# A minibinder against integral membrane protein TmpA

The target was integral membrane protein TmpA, from leotiomyceta.

Target sequence: MRVAGMFEPVIIMATGSGIAPCLALFAEMPDHPVRVIWSAPSPLETFGKGVVDTVLRADPDAIIHDARTQGRPDLVAMAYRMYEASGRTNAAGVAPGDGRRRKDGRPLGKCEAVVIISNQRVTRKVVYGLETRGVPAYGAIFDS

Starting binder: SRKRLYFRVAIAIYLHLAAKGYSFSLEEIYNVLEKSGADSVKEANEAAAKYFKKKGVNEKFKHF

Predicted starting complex, target first:
């Protein structure tokens, strides 16, 4: 995509099989930095190493939350913390990704938005929760 | 800027369409939004819906 290098990073958030359309998106913009939050029950066992590796290739610091062993995620809190920490200078305890470089050598920069793909209820909750906290958020509904 | 708005909305539309089994490119979707001159997410979603209806895709896009 010709204009992808003009934009700051985007946080891509998915639940369950909503990760599948995200894999296609990553292939469409391989040079545009993304941050990833993915929550699913037993993601490795359910989706296989190939999918997990593809997510980590898109974002080496992806949060892959296993709902089976780690419980129900607080998706709004997870996205908010990643958004707020983005673009900060590296220091002990600074959020992952802040020291990373884009493929063209530029710093990763401040994430400009969260885009979530989930079911209608979760998508509405997350978009609302982020917008009320001043975080630009957009949703796609994926009912599998 | 409007370009930043179009990029964010295009990603959401892309994911929605990909989840429904369509394979429209992110670039095509972005260009539709940019050419529309939309000033809001609602206008951008409406412009995309009108465009894709002409291609036989009857989807509604929502901000959420």
């Amino acid at each position: 995509m010709r204009v992808a290098g003009m934009f700051e990073p985007v946080i891509i958030m998915a639940t369950g099989s909503g990760i599948a359309p995200c894999l296609a998106l990553f292939a469409e913009m391989p040079d545009h930095p993304v941050r990833v939050i993915w929550s699913a029950p037993s993601p490795l066992e359910t989706f296989g190493k190939g999918v997990v590796d593809t997510v980590l290739r898109a974002d080496p610091d992806a949060i892959i939350h296993d709902a089976r062993t780690q419980g129900r995620p607080d998706l709004v809190a997870m996205a908010y913390r990643m958004y707020e920490a983005s673009g900060r200078t590296n220091a002990a305890g600074v959020a992952p990704g802040d020291g990373r470089r884009r493929k063209d050598g530029r710093p990763l920069g401040k994430c400009e938005a969260v885009v979530i793909i989930s079911n209608q209820r979760v998508t509405r909750k997350v978009v609302y929760g982020l917008e009320t906290r001043g975080v630009p958020a957009y949703g796609a509904i994926f009912d599998s | 800027s409007r370009k930043r708005l179009y990029f964010r909305v295009a990603i959401a539309i892309y994911l929605h369409l990909a989840a429904k089994g369509y394979s429209f490119s992110l670039e095509e979707i972005y260009n539709v939004l940019e050419k529309s001159g939309a000033d809001s997410v609602k206008e951008a979603n409406e412009a995309a819906a009108k465009y894709f209806k002409k291609k036989g895709v009857n989807e509604k896009f929502k901000h959420f």

All structures and effects on binding described here were computed with a model, and none was measured.

## Round 1: A12→K

The mutation A12→K ranked far worse than the starting design, which remained the parent sequence. A12, in the binder's first helix, had only grazed target V115, Y138, G139 and A140. With lysine there, the model could not place the binder reliably. A long, charged side chain probably had too little room against this strand surface.

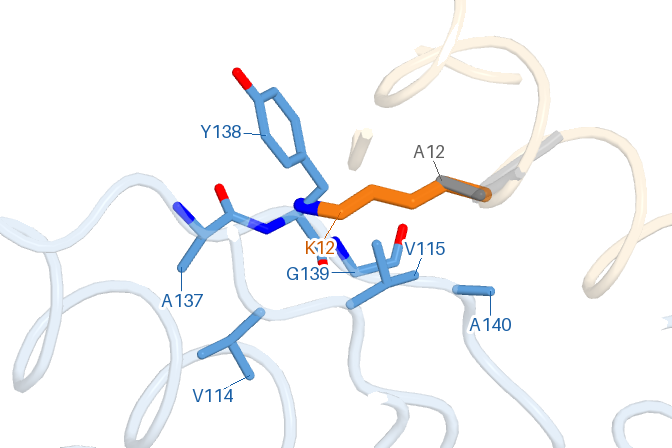
A12→K laid onto the parent's pose near target V115, Y138 and G139, with the old side chain gray, the new one orange and target residues blue. Only one of the repeated predictions is pictured each time, with dashes for its possible hydrogen bonds; only those that persist from model to model count as bonds in the text.

## Round 2: R8→Y + V41→P

Together, R8→Y + V41→P were predicted to bind more tightly, and this became the parent sequence. In helix 1, R8 had formed a salt bridge with target E112, hydrogen-bonded to its backbone and to Y138, and rested against A113 and Y138. Tyrosine gave up the salt bridge but still hydrogen-bonded to E112, while packing against V10, E112, A113 and Y138. In helix 3, proline leaned on target Y138 as valine had.

Elsewhere, binder H16 and K20 gained contact with target I141 and F142 respectively, while binder F7 and I11 lost target V10. An aromatic ring may suit the largely nonpolar patch around position 8, but neither mutation was tested alone.

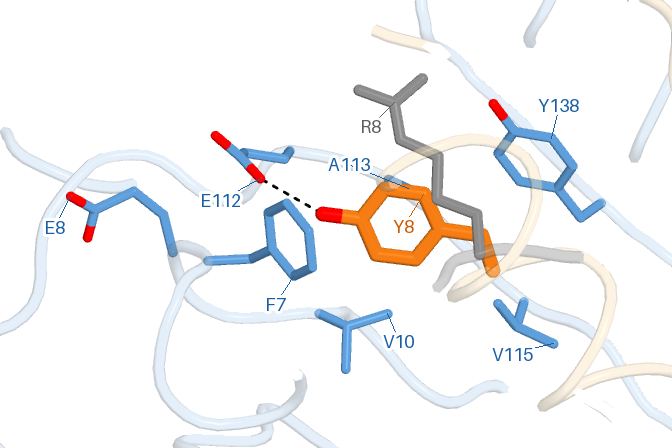
R8→Y beside target V10, E112, A113 and Y138.

## Round 3: F61→E

F61→E ranked much worse, so the parent was kept. F61, on the binder's strand, had packed against target F142, whereas glutamate found no lasting partner. The pose shifted, pulling binder I11 off target L25 and M29, and binder Y14 off A24. These distant losses suggest that the aromatic contact helped seat the whole binder.

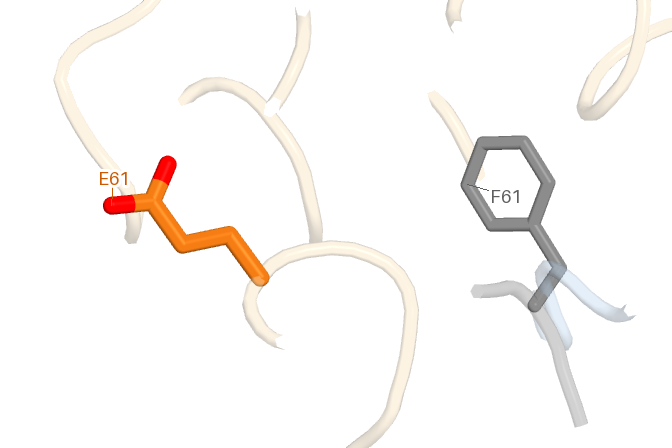
F61→E, with the old binder laid onto the new pose and no target residue close enough to draw.

## Round 4: F7→Y + F64→Q

With F7→Y + F64→Q, predicted binding was far weaker, and the pair was dropped. Binder F7, in helix 1, had nestled among target M1, A4, F7, M29 and H32. The terminal F64 had covered target T123, R124, V127, G139 and I141. No dependable pose emerged. Both mutations added polarity where a phenyl ring had packed, and either could have been responsible.

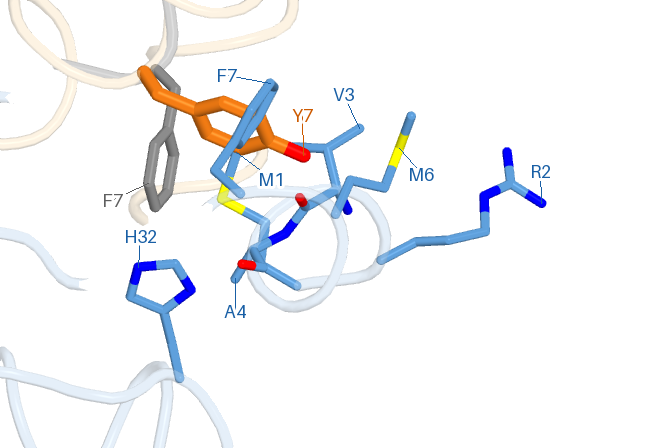
F7→Y laid onto the parent's pose near target M1, A4, F7 and H32.

## Round 5: F7→Q

On its own, F7→Q also ranked far below the parent and was discarded. The binder's placement became uncertain. Glutamine presumably could not replace a broad, nonpolar ring among the target's methionines and aromatic side chains.

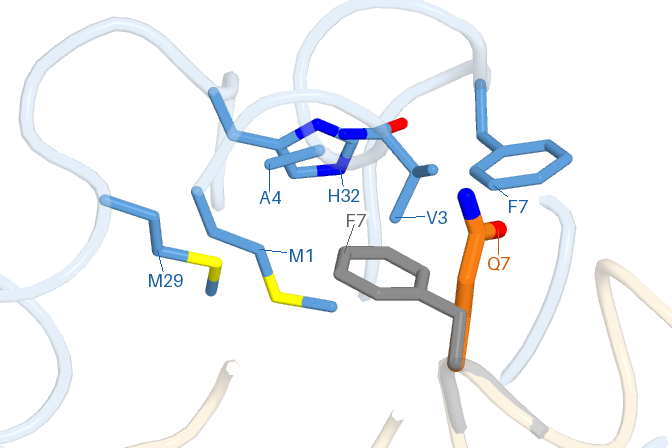
F7→Q laid onto the parent's pose near target M1, F7, M29 and H32.

## Round 6: K20→E

The charge reversal K20→E was predicted to bind much more weakly and was not retained. K20, in helix 1, had lain against target F142, and the variant had no well-defined pose. Lysine offers an aromatic ring a long aliphatic stem and a positive charge, so a shorter, negative side chain may have been a poor substitute.

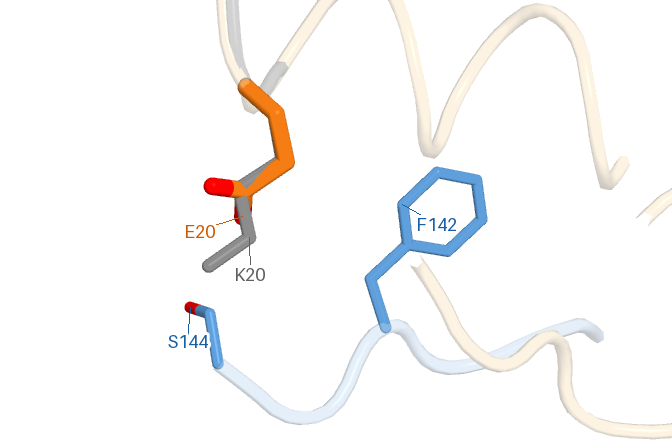
K20→E laid onto the parent's pose near target F142 and S144.

## Round 7: Y8→F + N45→S

Y8→F + N45→S ranked far worse, leaving the parent unchanged. Phenylalanine kept a ring at position 8 but removed the hydroxyl available to bond with target E112. Binder N45 in helix 3 had only brushed target G139 and A140. The model found no convincing arrangement. Loss of the hydrogen bond is a plausible cause, although the serine may have contributed.

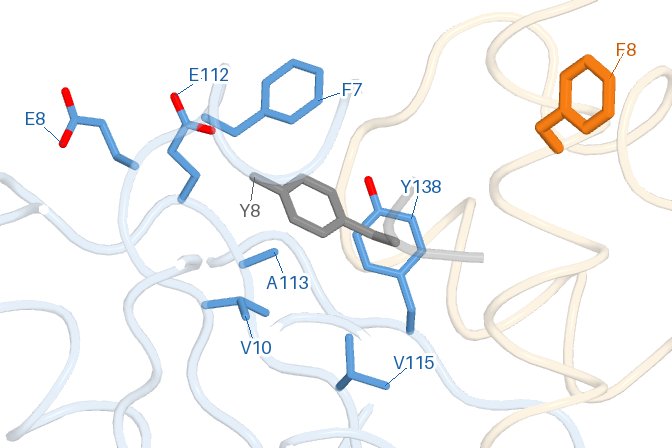
Y8→F laid onto the parent's pose near target V10, E112, A113 and Y138.

## Round 8: L15→K + K62→M

A large drop in rank followed L15→K + K62→M, and neither was kept. L15 of helix 1 had occupied a hydrophobic patch formed by target P21, C22, L25 and I117. On the binder's strand, K62 had packed on target I141, shared a backbone hydrogen bond with it, and formed a salt bridge with D143. The variant could not be docked with confidence. Burying a charge at 15 and removing one at 62 could each have been costly.

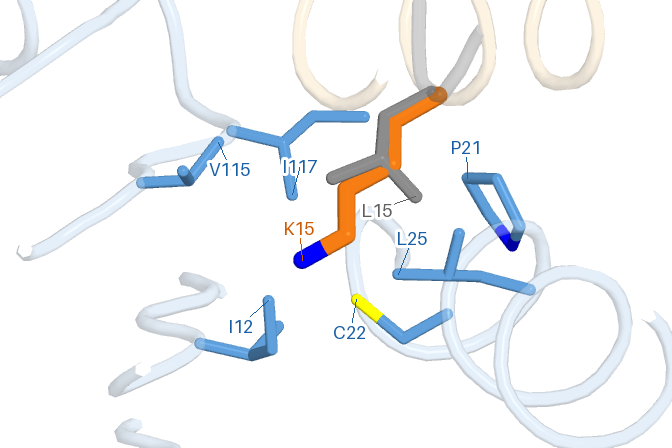
L15→K laid onto the parent's pose near target P21, C22, L25 and I117.

## Round 9: E59→P

E59→P ranked worse and was set aside. E59, in the loop before the binder's strand, had packed against target F142, but proline held no consistent contact. Binder K3 gained target M6, and binder I13 gained A140 and F142. Meanwhile, binder F7, I11 and Y14 lost target M1, M29 and A24 respectively. A shorter side chain or a stiffer loop may have altered how the binder sat.

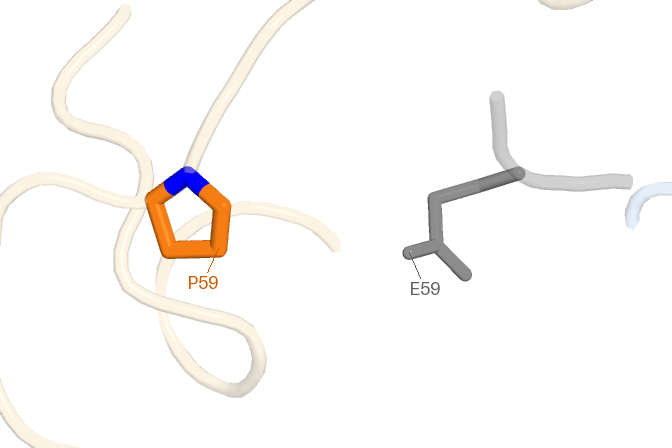
E59→P, with the old binder laid onto the new pose and no target residue close enough to draw.

## Round 10: H16→Q + Y30→F

The model predicted far weaker binding for H16→Q + Y30→F, so the parent stayed. H16 in helix 1 had packed against target A140, I141 and F142 and hydrogen-bonded to the A140 backbone. Binder Y30 in helix 2 had rested on target M1 and V3. No reliable pose remained. Glutamine may have been too polar and flexible for the nonpolar stretch facing position 16, but its effect was not separated from that of the missing hydroxyl at 30.

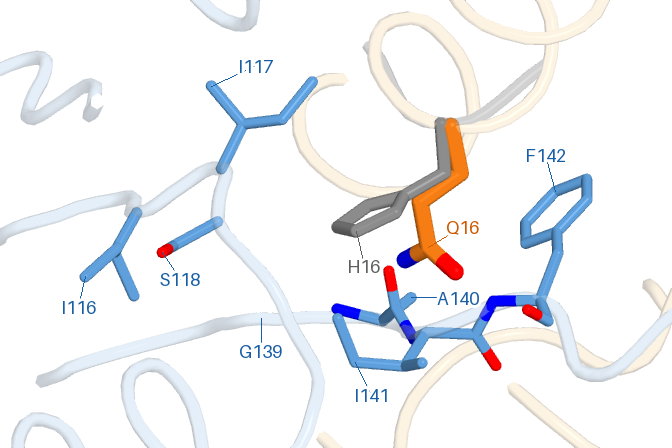
H16→Q laid onto the parent's pose near target A140, I141 and F142.

## Round 11: Y8→W + K62→M

Y8→W + K62→M came out far below the parent and was rejected. Here too the binder's position was unresolved. Tryptophan is bulkier than tyrosine and may not have reproduced its bond to target E112, while methionine could not form the salt bridge to D143. K62→M had now appeared in two much weaker predictions, though never alone.

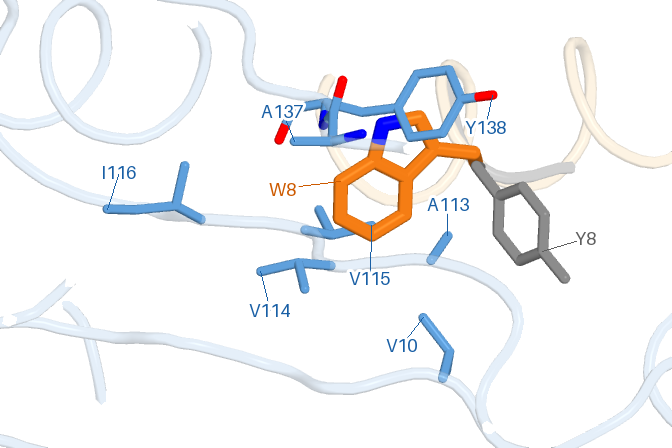
Y8→W laid onto the parent's pose near target V10, A113, V115 and Y138.

## Round 12: H16→I

H16→I ranked better and became the new parent sequence. Isoleucine kept histidine's packing against target A140, I141 and F142 but gave up the hydrogen bond to the A140 backbone. On the binder's strand, H63 gained contact with target Y138 and G139, including a hydrogen bond to the G139 backbone. Nonpolar packing at 16 thus seemed to matter more than a polar bond, consistent with the glutamine variant of round 10.

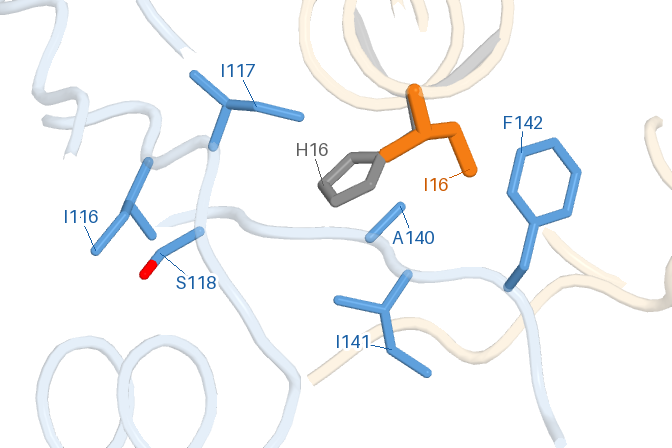
H16→I beside target A140, I141 and F142.

## Round 13: A18→Q + F61→I

Against this parent, A18→Q + F61→I ranked much worse and was not carried forward. Binder A18 in helix 1 had touched target P21, and binder F61 had packed on F142. Neither replacement maintained a contact. Binder R4 and Y8 also came away from target E112, breaking the tyrosine's hydrogen bond. As in round 3, position 61 may have needed its ring, although the larger residue at 18 could also have disturbed the fit.

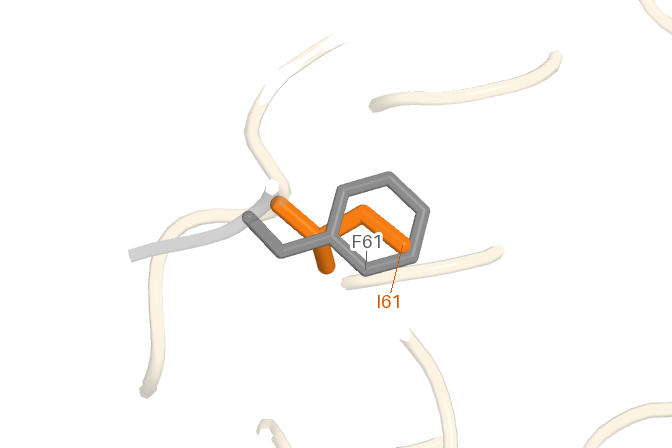
F61→I, with the old binder laid onto the new pose and no target residue close enough to draw.

## Round 14: Y14→I

Y14→I was predicted to bind more weakly, and the parent was retained. From helix 1, Y14 had lain across target A24, L25 and E28 and hydrogen-bonded to E28. Isoleucine only skimmed L25 and E28. Binder A12 gained target Y138, but binder F7 lost M1 and binder H63 lost both Y138 and its bond to G139. Binder K62 also approached the like-charged target R124. Tyrosine's reach and polar tip probably suited this target helix better.

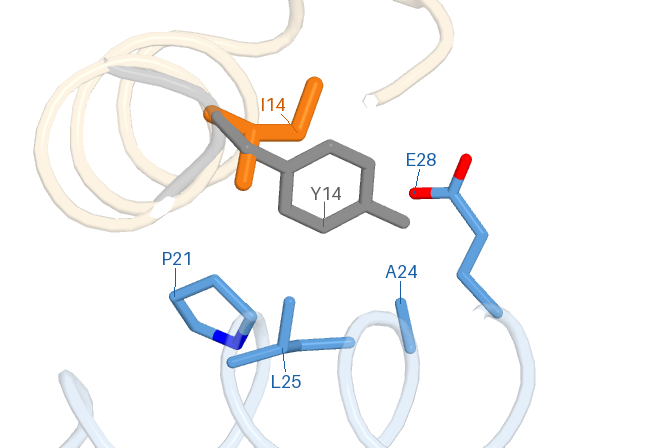
Y14→I beside target A24, L25 and E28.

## Round 15: I11→K

Predicted binding weakened sharply with I11→K, which was discarded. I11, in the middle of helix 1, had packed against target L25, M29 and V115, and the lysine variant gave no trustworthy pose. These hydrophobic neighbors would likely do little to compensate a buried charge.

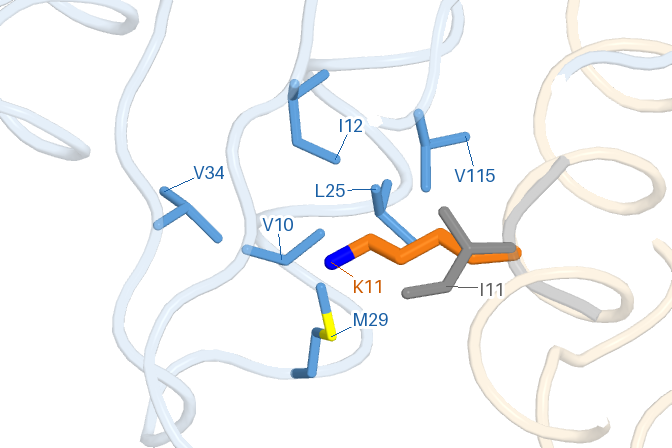
I11→K laid onto the parent's pose near target L25, M29 and V115.

## Round 16: F7→Y + A19→V

The pair F7→Y + A19→V ranked far worse and was not adopted. Tyrosine still packed against target M1, F7 and H32 and added a hydrogen bond to H32, but lost A4 and M29. Further along helix 1, valine touched target I117 where alanine had touched P21. Binder I16 and K62 lost their packing on target I141, binder H63 lost its bond to G139, and K62 drew near target R124. Either added bulk could have displaced the binder, and the new hydrogen bond was not enough to compensate.

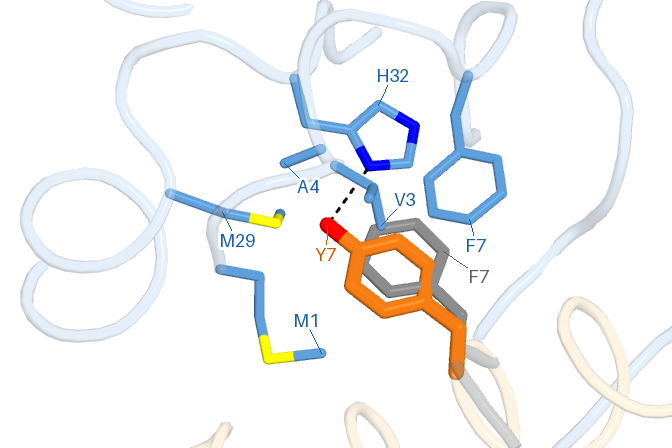
F7→Y beside target M1, A4, F7, M29 and H32.

## Round 17: Y14→H + E59→V

Y14→H + E59→V ranked worse, so the parent stood. Histidine preserved tyrosine's packing on target A24, L25 and E28 and its hydrogen bond to E28. Valine at 59 made only marginal contact with target F142. Binder I16 and K62 lost their packing on I141, and K62 also came off D143. The losses clustered around F142, hinting that position 59 needed a longer side chain, as proline had suggested, but the histidine cannot be excluded.

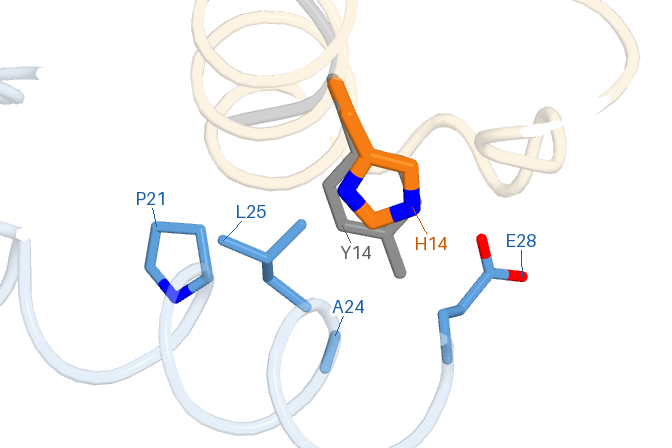
Y14→H beside target A24, L25 and E28.

## The resulting design

The best design overall came from round 12 and carried R8→Y + H16→I + V41→P. It ranked far better than the starting binder, and its interface was predicted with confidence.

Final binder: SRKRLYFYVAIAIYLILAAKGYSFSLEEIYNVLEKSGADSPKEANEAAAKYFKKKGVNEKFKHF

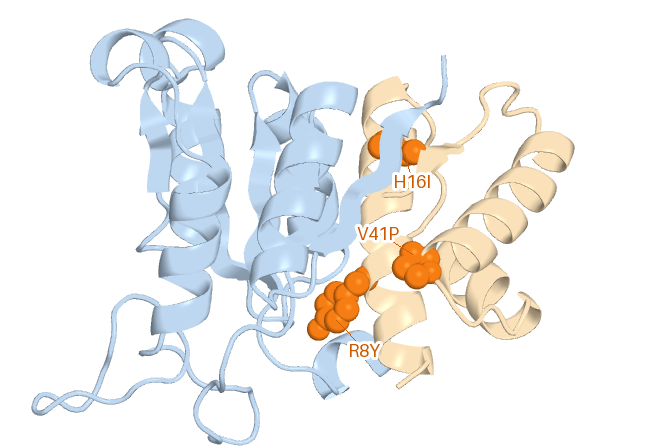
The final complex, with the target pale blue, the binder pale orange and the side chains that differ from the start as orange spheres.

## What the target wants from a binder

The predictions favor a helix with a largely hydrophobic face. In the best design, binder F7 sat among target M1, F7 and M29, I11 against L25 and V115, L15 against P21 and I117, and I16 against A140 to F142. Small alanines at 12, 18 and 19 probably allowed close approach. Binder Y8 and Y14 combined ring packing with hydrogen bonds to target E112 and E28, and binder R4 added a salt bridge to E112.

They also favor a short binder strand paired with the target's, with backbone hydrogen bonds from K60, K62 and F64 to target D143, I141 and G139. Target F142 appeared to prefer an aromatic partner at 61 and long side chains at 20 and 59, with a positive rather than negative charge at 20.

The clearest changes to avoid, judging by single mutations, are lysine at 11 or 12, glutamine at 7, glutamate at 20 or 61, isoleucine at 14 and proline at 59. The case for keeping Y8, L15, A18, A19, K62 and F64 is less certain, because they were changed only alongside other residues.